Mutations in a minibinder directed at an RloB domain-containing protein

The target was an RloB domain-containing protein from Candidatus Methanarcanum hacksteinii, possibly a single domain of it. The binding site comprised its N-terminal strand and the helices and loops on either side. All structures and effects on binding were computed, so they are plausible estimates and not measurements.

Target sequence: MAIVADVDEHTADEVRETMRVCVKEHIEFYVSNIDFEVWLLMHFEDMTKWIERDDLIERLSNHLRRPYEKGASIVADDDMIDNAVRRGMKDIHVVENAVGRCLLGDRSRTTVHLLVNRLSDYA

Starting binder, 69 residues: MKKIYIFFASFDPSLYALLPGGKIVAASANSIKLKLKNGTEFEIFFGPDLKSALKKAKKVKKEIKKELQ

Predicted complex (target, then binder):
Amino acid sequence: MAIVADVDEHTADEVRETMRVCVKEHIEFYVSNIDFEVWLLMHFEDMTKWIERDDLIERLSNHLRRPYEKGASIVADDDMIDNAVRRGMKDIHVVENAVGRCLLGDRSRTTVHLLVNRLSDYA
Amino acid sequence: MKKIYIFFASFDPSLYALLPGGKIVAASANSIKLKLKNGTEFEIFFGPDLKSALKKAKKVKKEIKKELQ
């Protein structure tokens, strides 16, 4: 059982409170800062700096060679997904303090690759 | 056999990159059910914020316990 959230939708205090309750309730908690598009962009490039929301969308549109719109399907093969997970593991490879690192706001970060890696164990 | 529950704290439904190889077997305005080739099922819920997602997760957790006992 897992919760997946965008940091931009909430304050840092709201995210920390949710994490505390998730630990108590044995619910997994994964975040992306600013939003889920960080995870999507990691299928195409490394995340080494802070990228604003409009820039995320622009870069995604350029990689897709069409306008990216929220809710649109993105086709990713196994190699693209493996690369995205590998890029995430360069930054965050363990769950401990992962949410706290995303909250720093020093660069665009996600922990969703940790969820995807766990889901691969079920597949 | 195995059911996995995911609760998005957003109505942003860019799900494909999260769940590779899943087939949608049911959908509603606020939920999607996916099934993998090995029979693993995912139930995915969408809500407006962290509070809504956590409340839904606790409710589903309670329903699962009730069904077992």
């Amino acid at each position: 059982m897992a919760i997946v959230a965008d940091v931009d939708e909430h304050t840092a205090d709201e995210v920390r409170e949710t994490m505390r309750v998730c630990v108590k309730e044995h619910i997994e908690f994964y975040v992306s800062n600013i939003d889920f598009e960080v995870w999507l962009l990691m299928h195409f490039e490394d995340m080494t700096k802070w990228i604003e929301r409009d820039d995320l969308i622009e870069r995604l549109s350029n990689h897709l060679r069409r306008p990216y719109e929220k809710g649109a399907s993105i086709v990713a093969d196994d190699d693209m997904i493996d690369n995205a997970v590998r890029r995430g593991m360069k930054d965050i490879h363990v769950v401990e303090n992962a949410v706290g690192r995303c909250l720093l706001g020093d660069r665009s970060r996600t922990t969703v690759h940790l969820l995807v890696n766990r889901l691969s164990d079920y597949a | 056999m195995k059911k996995i529950y995911i609760f998005f704290a957003s109505f942003d439904p860019s799900l494909y990159a999260l769940l590779p190889g899943g087939k949608i077997v049911a959908a509603s305005a606020n939920s999607i059910k996916l099934k993998l080739k090995n029979g693993t099922e995912f139930e995915i819920f969408f809500g407006p914020d962290l509070k809504s997602a956590l409340k839904k997760a606790k409710k589903v957790k309670k329903e699962i316990k009730k069904e077992l006992q």

In the starting model, the binder's first strand paired with the target's, with Y5, F7 and A9 making backbone hydrogen bonds to target A2 and V4. On one side, the binder's first helix met target F36 and L40. On the other, its second helix lay across target M1, I3, T18, V21 and E25. Each mutant was built on the running best and compared with it, and mutations always refer to the binder.

K61->E seemed to diminish predicted affinity. The lysine, in the second helix, had formed a salt bridge with target E25 and a hydrogen bond to its backbone. Glutamate still packed against target M1 but lost both bonds and brought a negative charge close to E25. Replacing attraction with repulsion probably explained the loss.

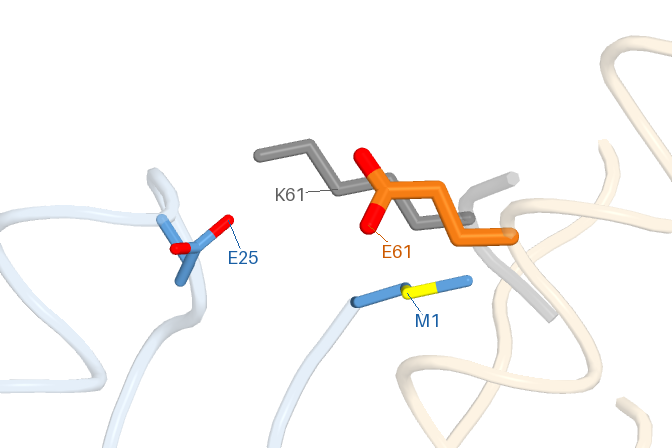
K61->E beside target M1 and E25, with the old side chain in gray, the new one in orange and target residues in blue. Throughout, dashed lines are the polar contacts of just the one model drawn; the text follows the consensus of the predictions, so the two can differ.

The computed outcome of L50->I was no real change in binding. Leucine, in the second helix, had touched target H10, E14, V15, T18 and F29, whereas isoleucine rested on target A5 and T18. This patch apparently accepted a differently branched hydrophobic side chain. The starting design remained the running best.

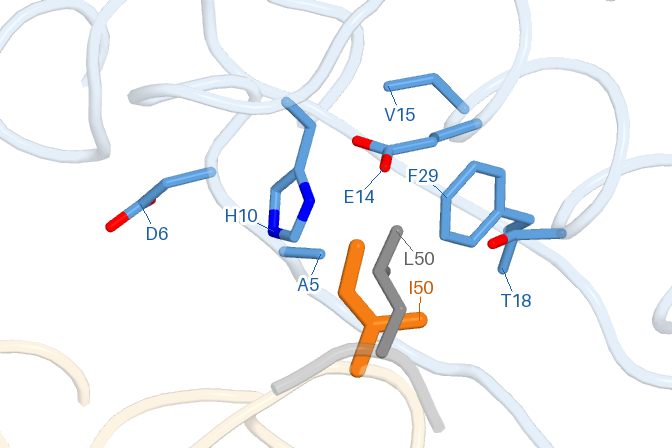
L50->I among target A5, H10, E14, V15, T18 and F29.

With F8->R and L36->A together, predicted binding held steady. In the first strand, arginine packed against target V4 and F36 as phenylalanine had, presumably through its aliphatic stem. In the third strand, alanine gave up the leucine's contact with target A123. Neither original side chain appeared essential, and the pair was not kept.

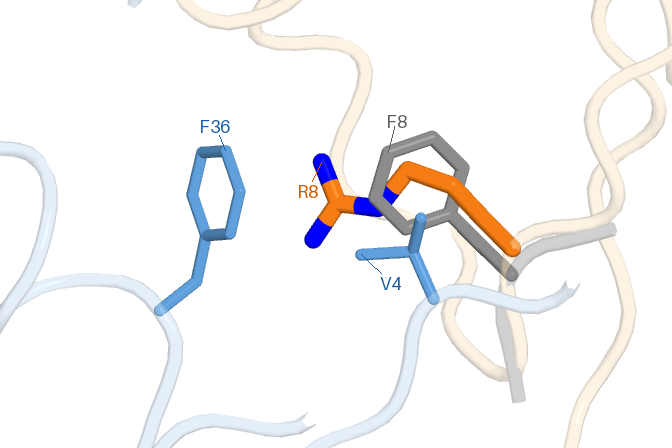
F8->R next to target V4 and F36.

As for L54->V, the binder was expected to bind about as well as before. Leucine had packed from the second helix against target I3 and V21, which the shorter valine only grazed. Neighboring binder A53 gained a contact with target I3 and may have compensated. The mutation was not retained.

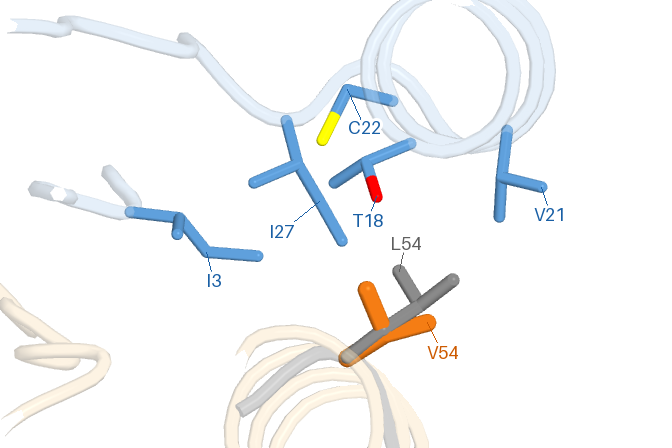
L54->V facing target I3, T18 and V21.

The next mutant combined F7->Y and F42->Q, which greatly hurt predicted binding. F7 had sat within the strand pairing, its ring against target M1 and I3, while F42, in the fourth strand, had covered target L119. Both mutations added polarity at hydrophobic contacts. The mutant could not be placed reliably on the target, and this result alone did not separate the two effects.

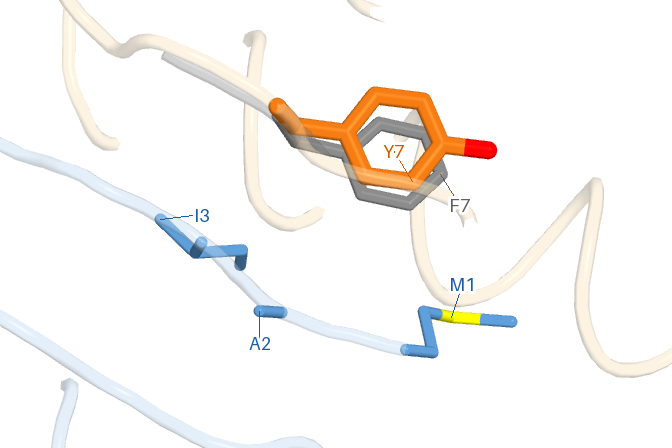
F7->Y near target M1, A2 and I3.

Y5->M appeared to lower affinity in the model. Like tyrosine, methionine packed against target M1 and kept the first strand's backbone hydrogen bond to target A2. The contacts therefore did not explain the decline, although a flat ring may have supported this end of the strand better than a flexible chain.

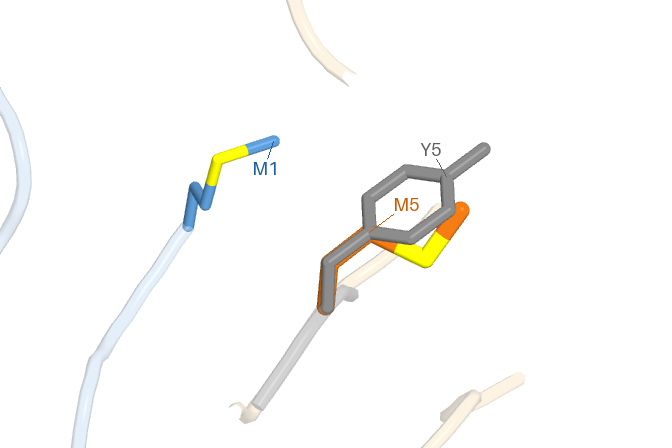
Y5->M alongside target M1.

The outcome of F7->Y alone was a large predicted loss of binding. Tyrosine preserved the backbone bonds to target A2 and V4 and the packing on target I3, but it lost target M1 and the binder shifted. The added hydroxyl probably fitted poorly in this nonpolar space. This mutation was sufficient for a loss like that of the earlier double mutant, leaving the effect of F42->Q unknown.

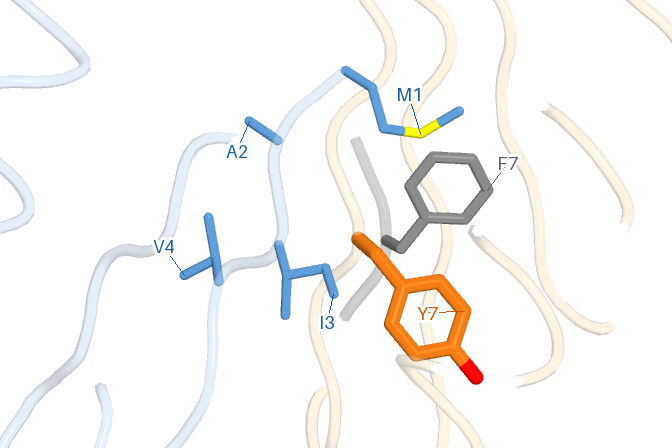
F7->Y with target M1, A2, I3 and V4.

With A17->L, modelled binding stayed about the same. Alanine, in the first helix, had lightly brushed target W39, L40 and H43, and leucine made no consistent contact with the target. The added bulk apparently found nothing to pack against, and it was not carried forward.

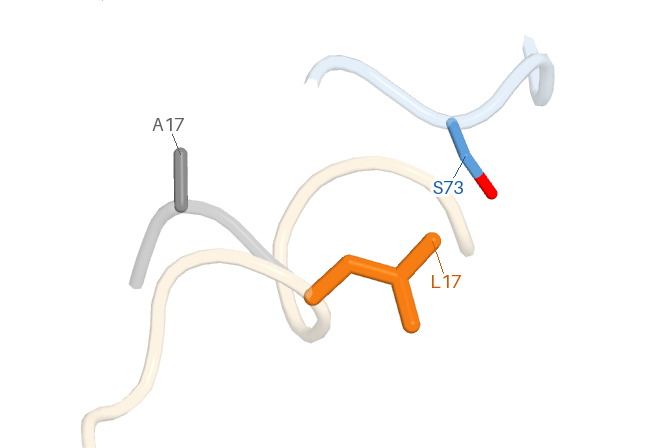
A17->L near target S73, with the old binder superimposed on the new pose.

As for I4->R with F8->Y, the binder ended up far worse in the prediction, with no dependable binding mode. In the first strand, I4 had packed against target L119 and Y122, and F8 against target V4 and F36. Since position 8 had tolerated arginine in another mutant, a charge at the hydrophobic position 4 was the likelier cause, but neither mutation was tested alone.

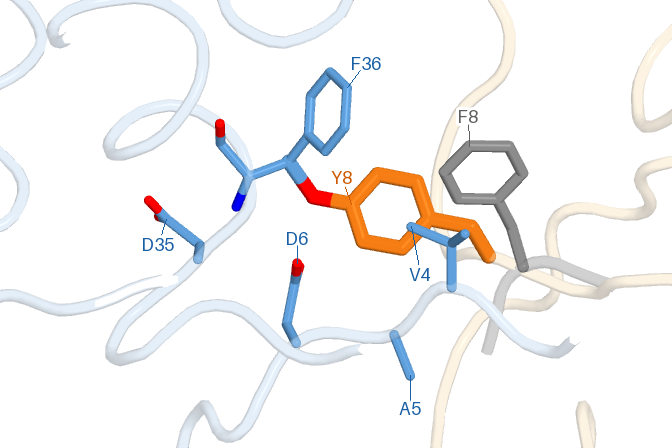
F8->Y among target V4, A5, D6, D35 and F36.

Another mutant paired L18->A with L50->Q, and this impaired predicted binding. Alanine in the first helix still touched target F36, though it offered less surface. Glutamine packed on target A5 and T18 and hydrogen-bonded to T18 and the backbone of target D6, but lost the leucine's contacts, including target V15 and F29. The new bonds may not have repaid the reduced hydrophobic packing, and either mutation could have been responsible.

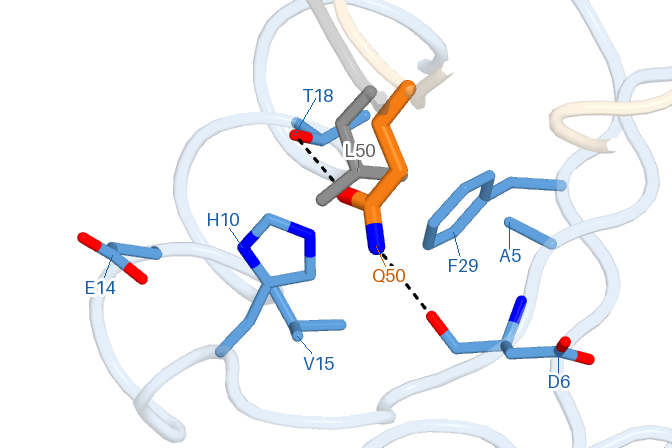
L50->Q surrounded by target A5, D6, H10, V15, T18 and F29.

L54->M seemed to leave computed affinity intact. Methionine kept the leucine's contacts with target I3 and V21 and also reached target C22. Together with the valine result, this suggested a position that tolerated hydrophobic side chains of varied length. The starting design was still the running best.

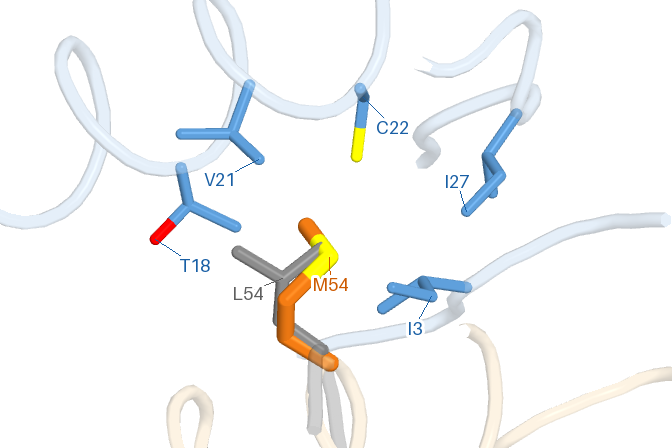
L54->M opposite target I3, V21 and C22.

The predicted outcome of A57->T with K61->Y was a severe loss of binding. Alanine had packed from the second helix against target I3, and lysine had supplied the salt bridge to target E25. Threonine added branched, polar bulk, while tyrosine removed the positive charge. No trustworthy complex was obtained, so the loss could not be assigned to either.

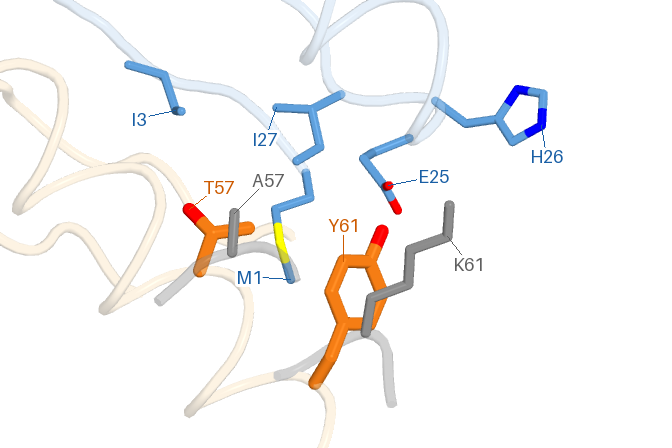
A57->T and K61->Y near target M1, I3, E25, H26 and I27.

With A57->N, predicted binding weakened sharply. The alanine's methyl group had rested on target I3, whereas the mutant settled into no convincing position. A larger, polar amide probably could not be accommodated where the helix approached this hydrophobic surface.

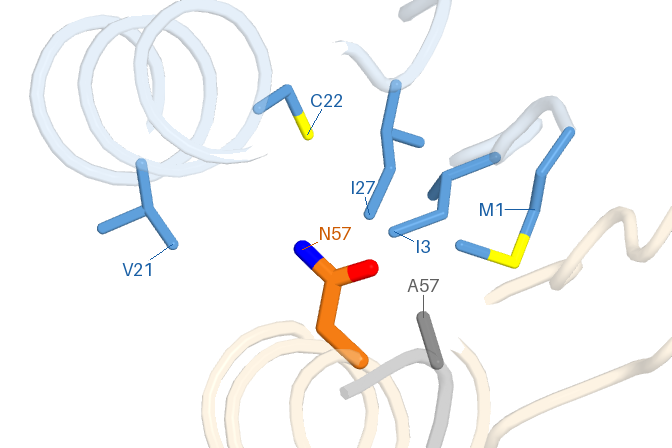
A57->N facing target M1, I3, V21, C22 and I27.

As for F11->Y, the binder was predicted to bind better. Neither residue at this position, in the loop before the first helix, made a lasting target contact. Nearby, binder S14 gained packing on target G71, binder L15 on target F36 and binder L18 on target V112, while binder F8 and P20 lost contacts. The benefit was presumably indirect, perhaps a reseating of the helix. A hydrogen bond from binder S14 to target Y68 also disappeared, as it had in many neutral and weaker mutants, so it seemed dispensable. This mutant became the running best.

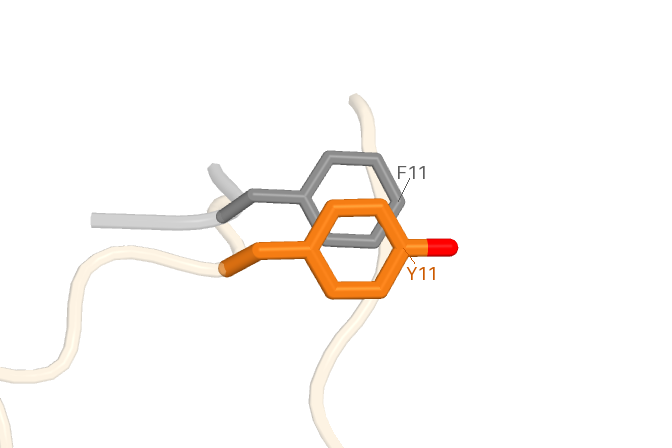
F11->Y, with no target residue close enough to be drawn.

On the new running best, A57->Y markedly harmed predicted binding. Tyrosine reached target M1, E25 and I27 and hydrogen-bonded to E25, but the alanine's contact with target I3 was lost. Binder V60 and K61 also came off target M1, and K61 lost its bond to the backbone of target E25. As with asparagine, and possibly threonine, the side chain was probably too large for the space, whatever new contacts it made.

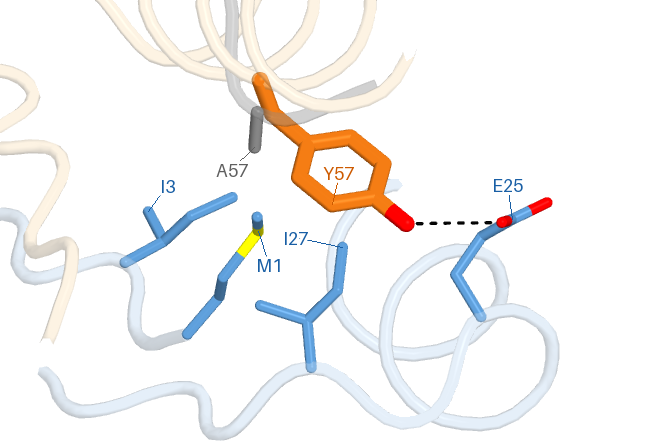
A57->Y against target M1, I3, E25 and I27.

P13->G appeared to reduce predicted affinity. Proline, at the start of the first helix, had packed against target G71, which glycine scarcely reached. The recently gained contacts of binder S14 with target G71 and binder L15 with target F36 vanished, although others formed nearby. The rigid proline may have held the helix in place more effectively than a flexible glycine.

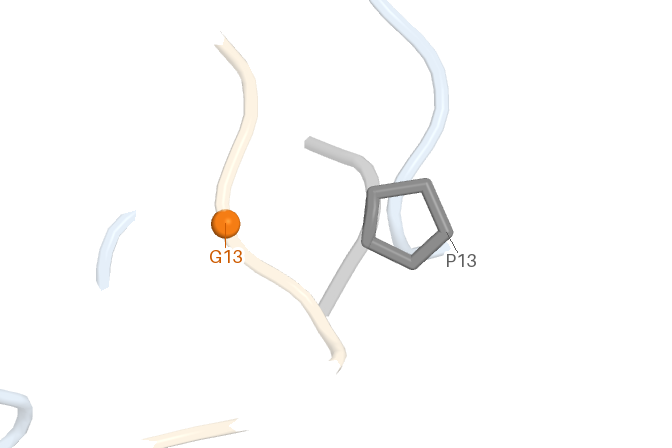
P13->G, with the old binder superimposed on the new pose and no target residue near enough to be shown.

The computed outcome of A17->M with K58->L was a gain in binding. Alanine had only skimmed target L40, whereas methionine packed against target L40, H43 and I74. Its unbranched chain may have reached a surface that leucine had missed. In the second helix, lysine had been in marginal contact with target V21 and E25, and leucine packed against E25, leaving the salt bridge to binder K61. Neither mutation was tested alone, and both were kept.

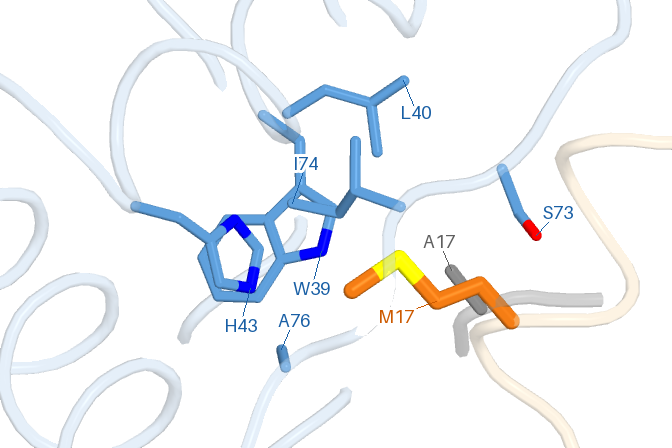
A17->M beside target W39, L40, H43, S73, I74 and A76.

The best design overall carried F11->Y, A17->M and K58->L. It was predicted to bind far better than the starting design, with a confidently modelled interface.

Final binder: MKKIYIFFASYDPSLYMLLPGGKIVAASANSIKLKLKNGTEFEIFFGPDLKSALKKALKVKKEIKKELQ

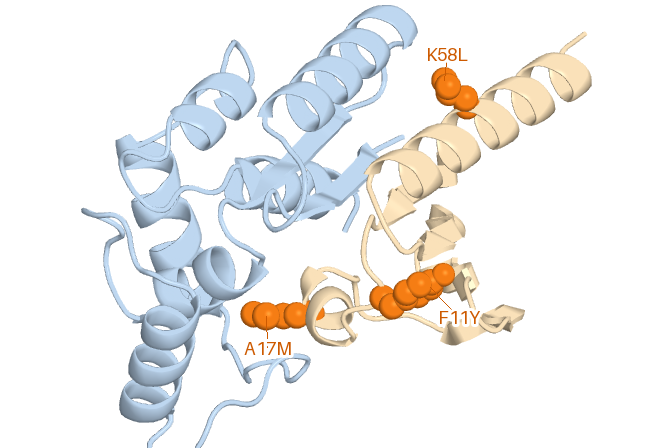
The final complex, with the target in pale blue, the binder in pale orange and the side chains that differ from the start as orange spheres.

Overall, the predictions favored a binder strand paired with target A2 and V4 and flanked by hydrophobic packing. In that strand they preferred phenylalanine at position 7, against target M1 and I3, tyrosine over methionine at position 5, and probably a nonpolar residue at position 4, near target Y122. The second helix did best with a small alanine at position 57, over target I3, and a positive lysine at position 61, opposite target E25. Positions 50 and 54 accepted other hydrophobic residues. Around the first helix, the predictions favored tyrosine at position 11, proline at position 13 and, in combination with leucine at position 58, a methionine at position 17 reaching target L40, H43 and I74. They argued against a hydroxyl on the ring at position 7, larger polar residues at position 57, a negative charge facing target E25, and glycine at the start of the first helix.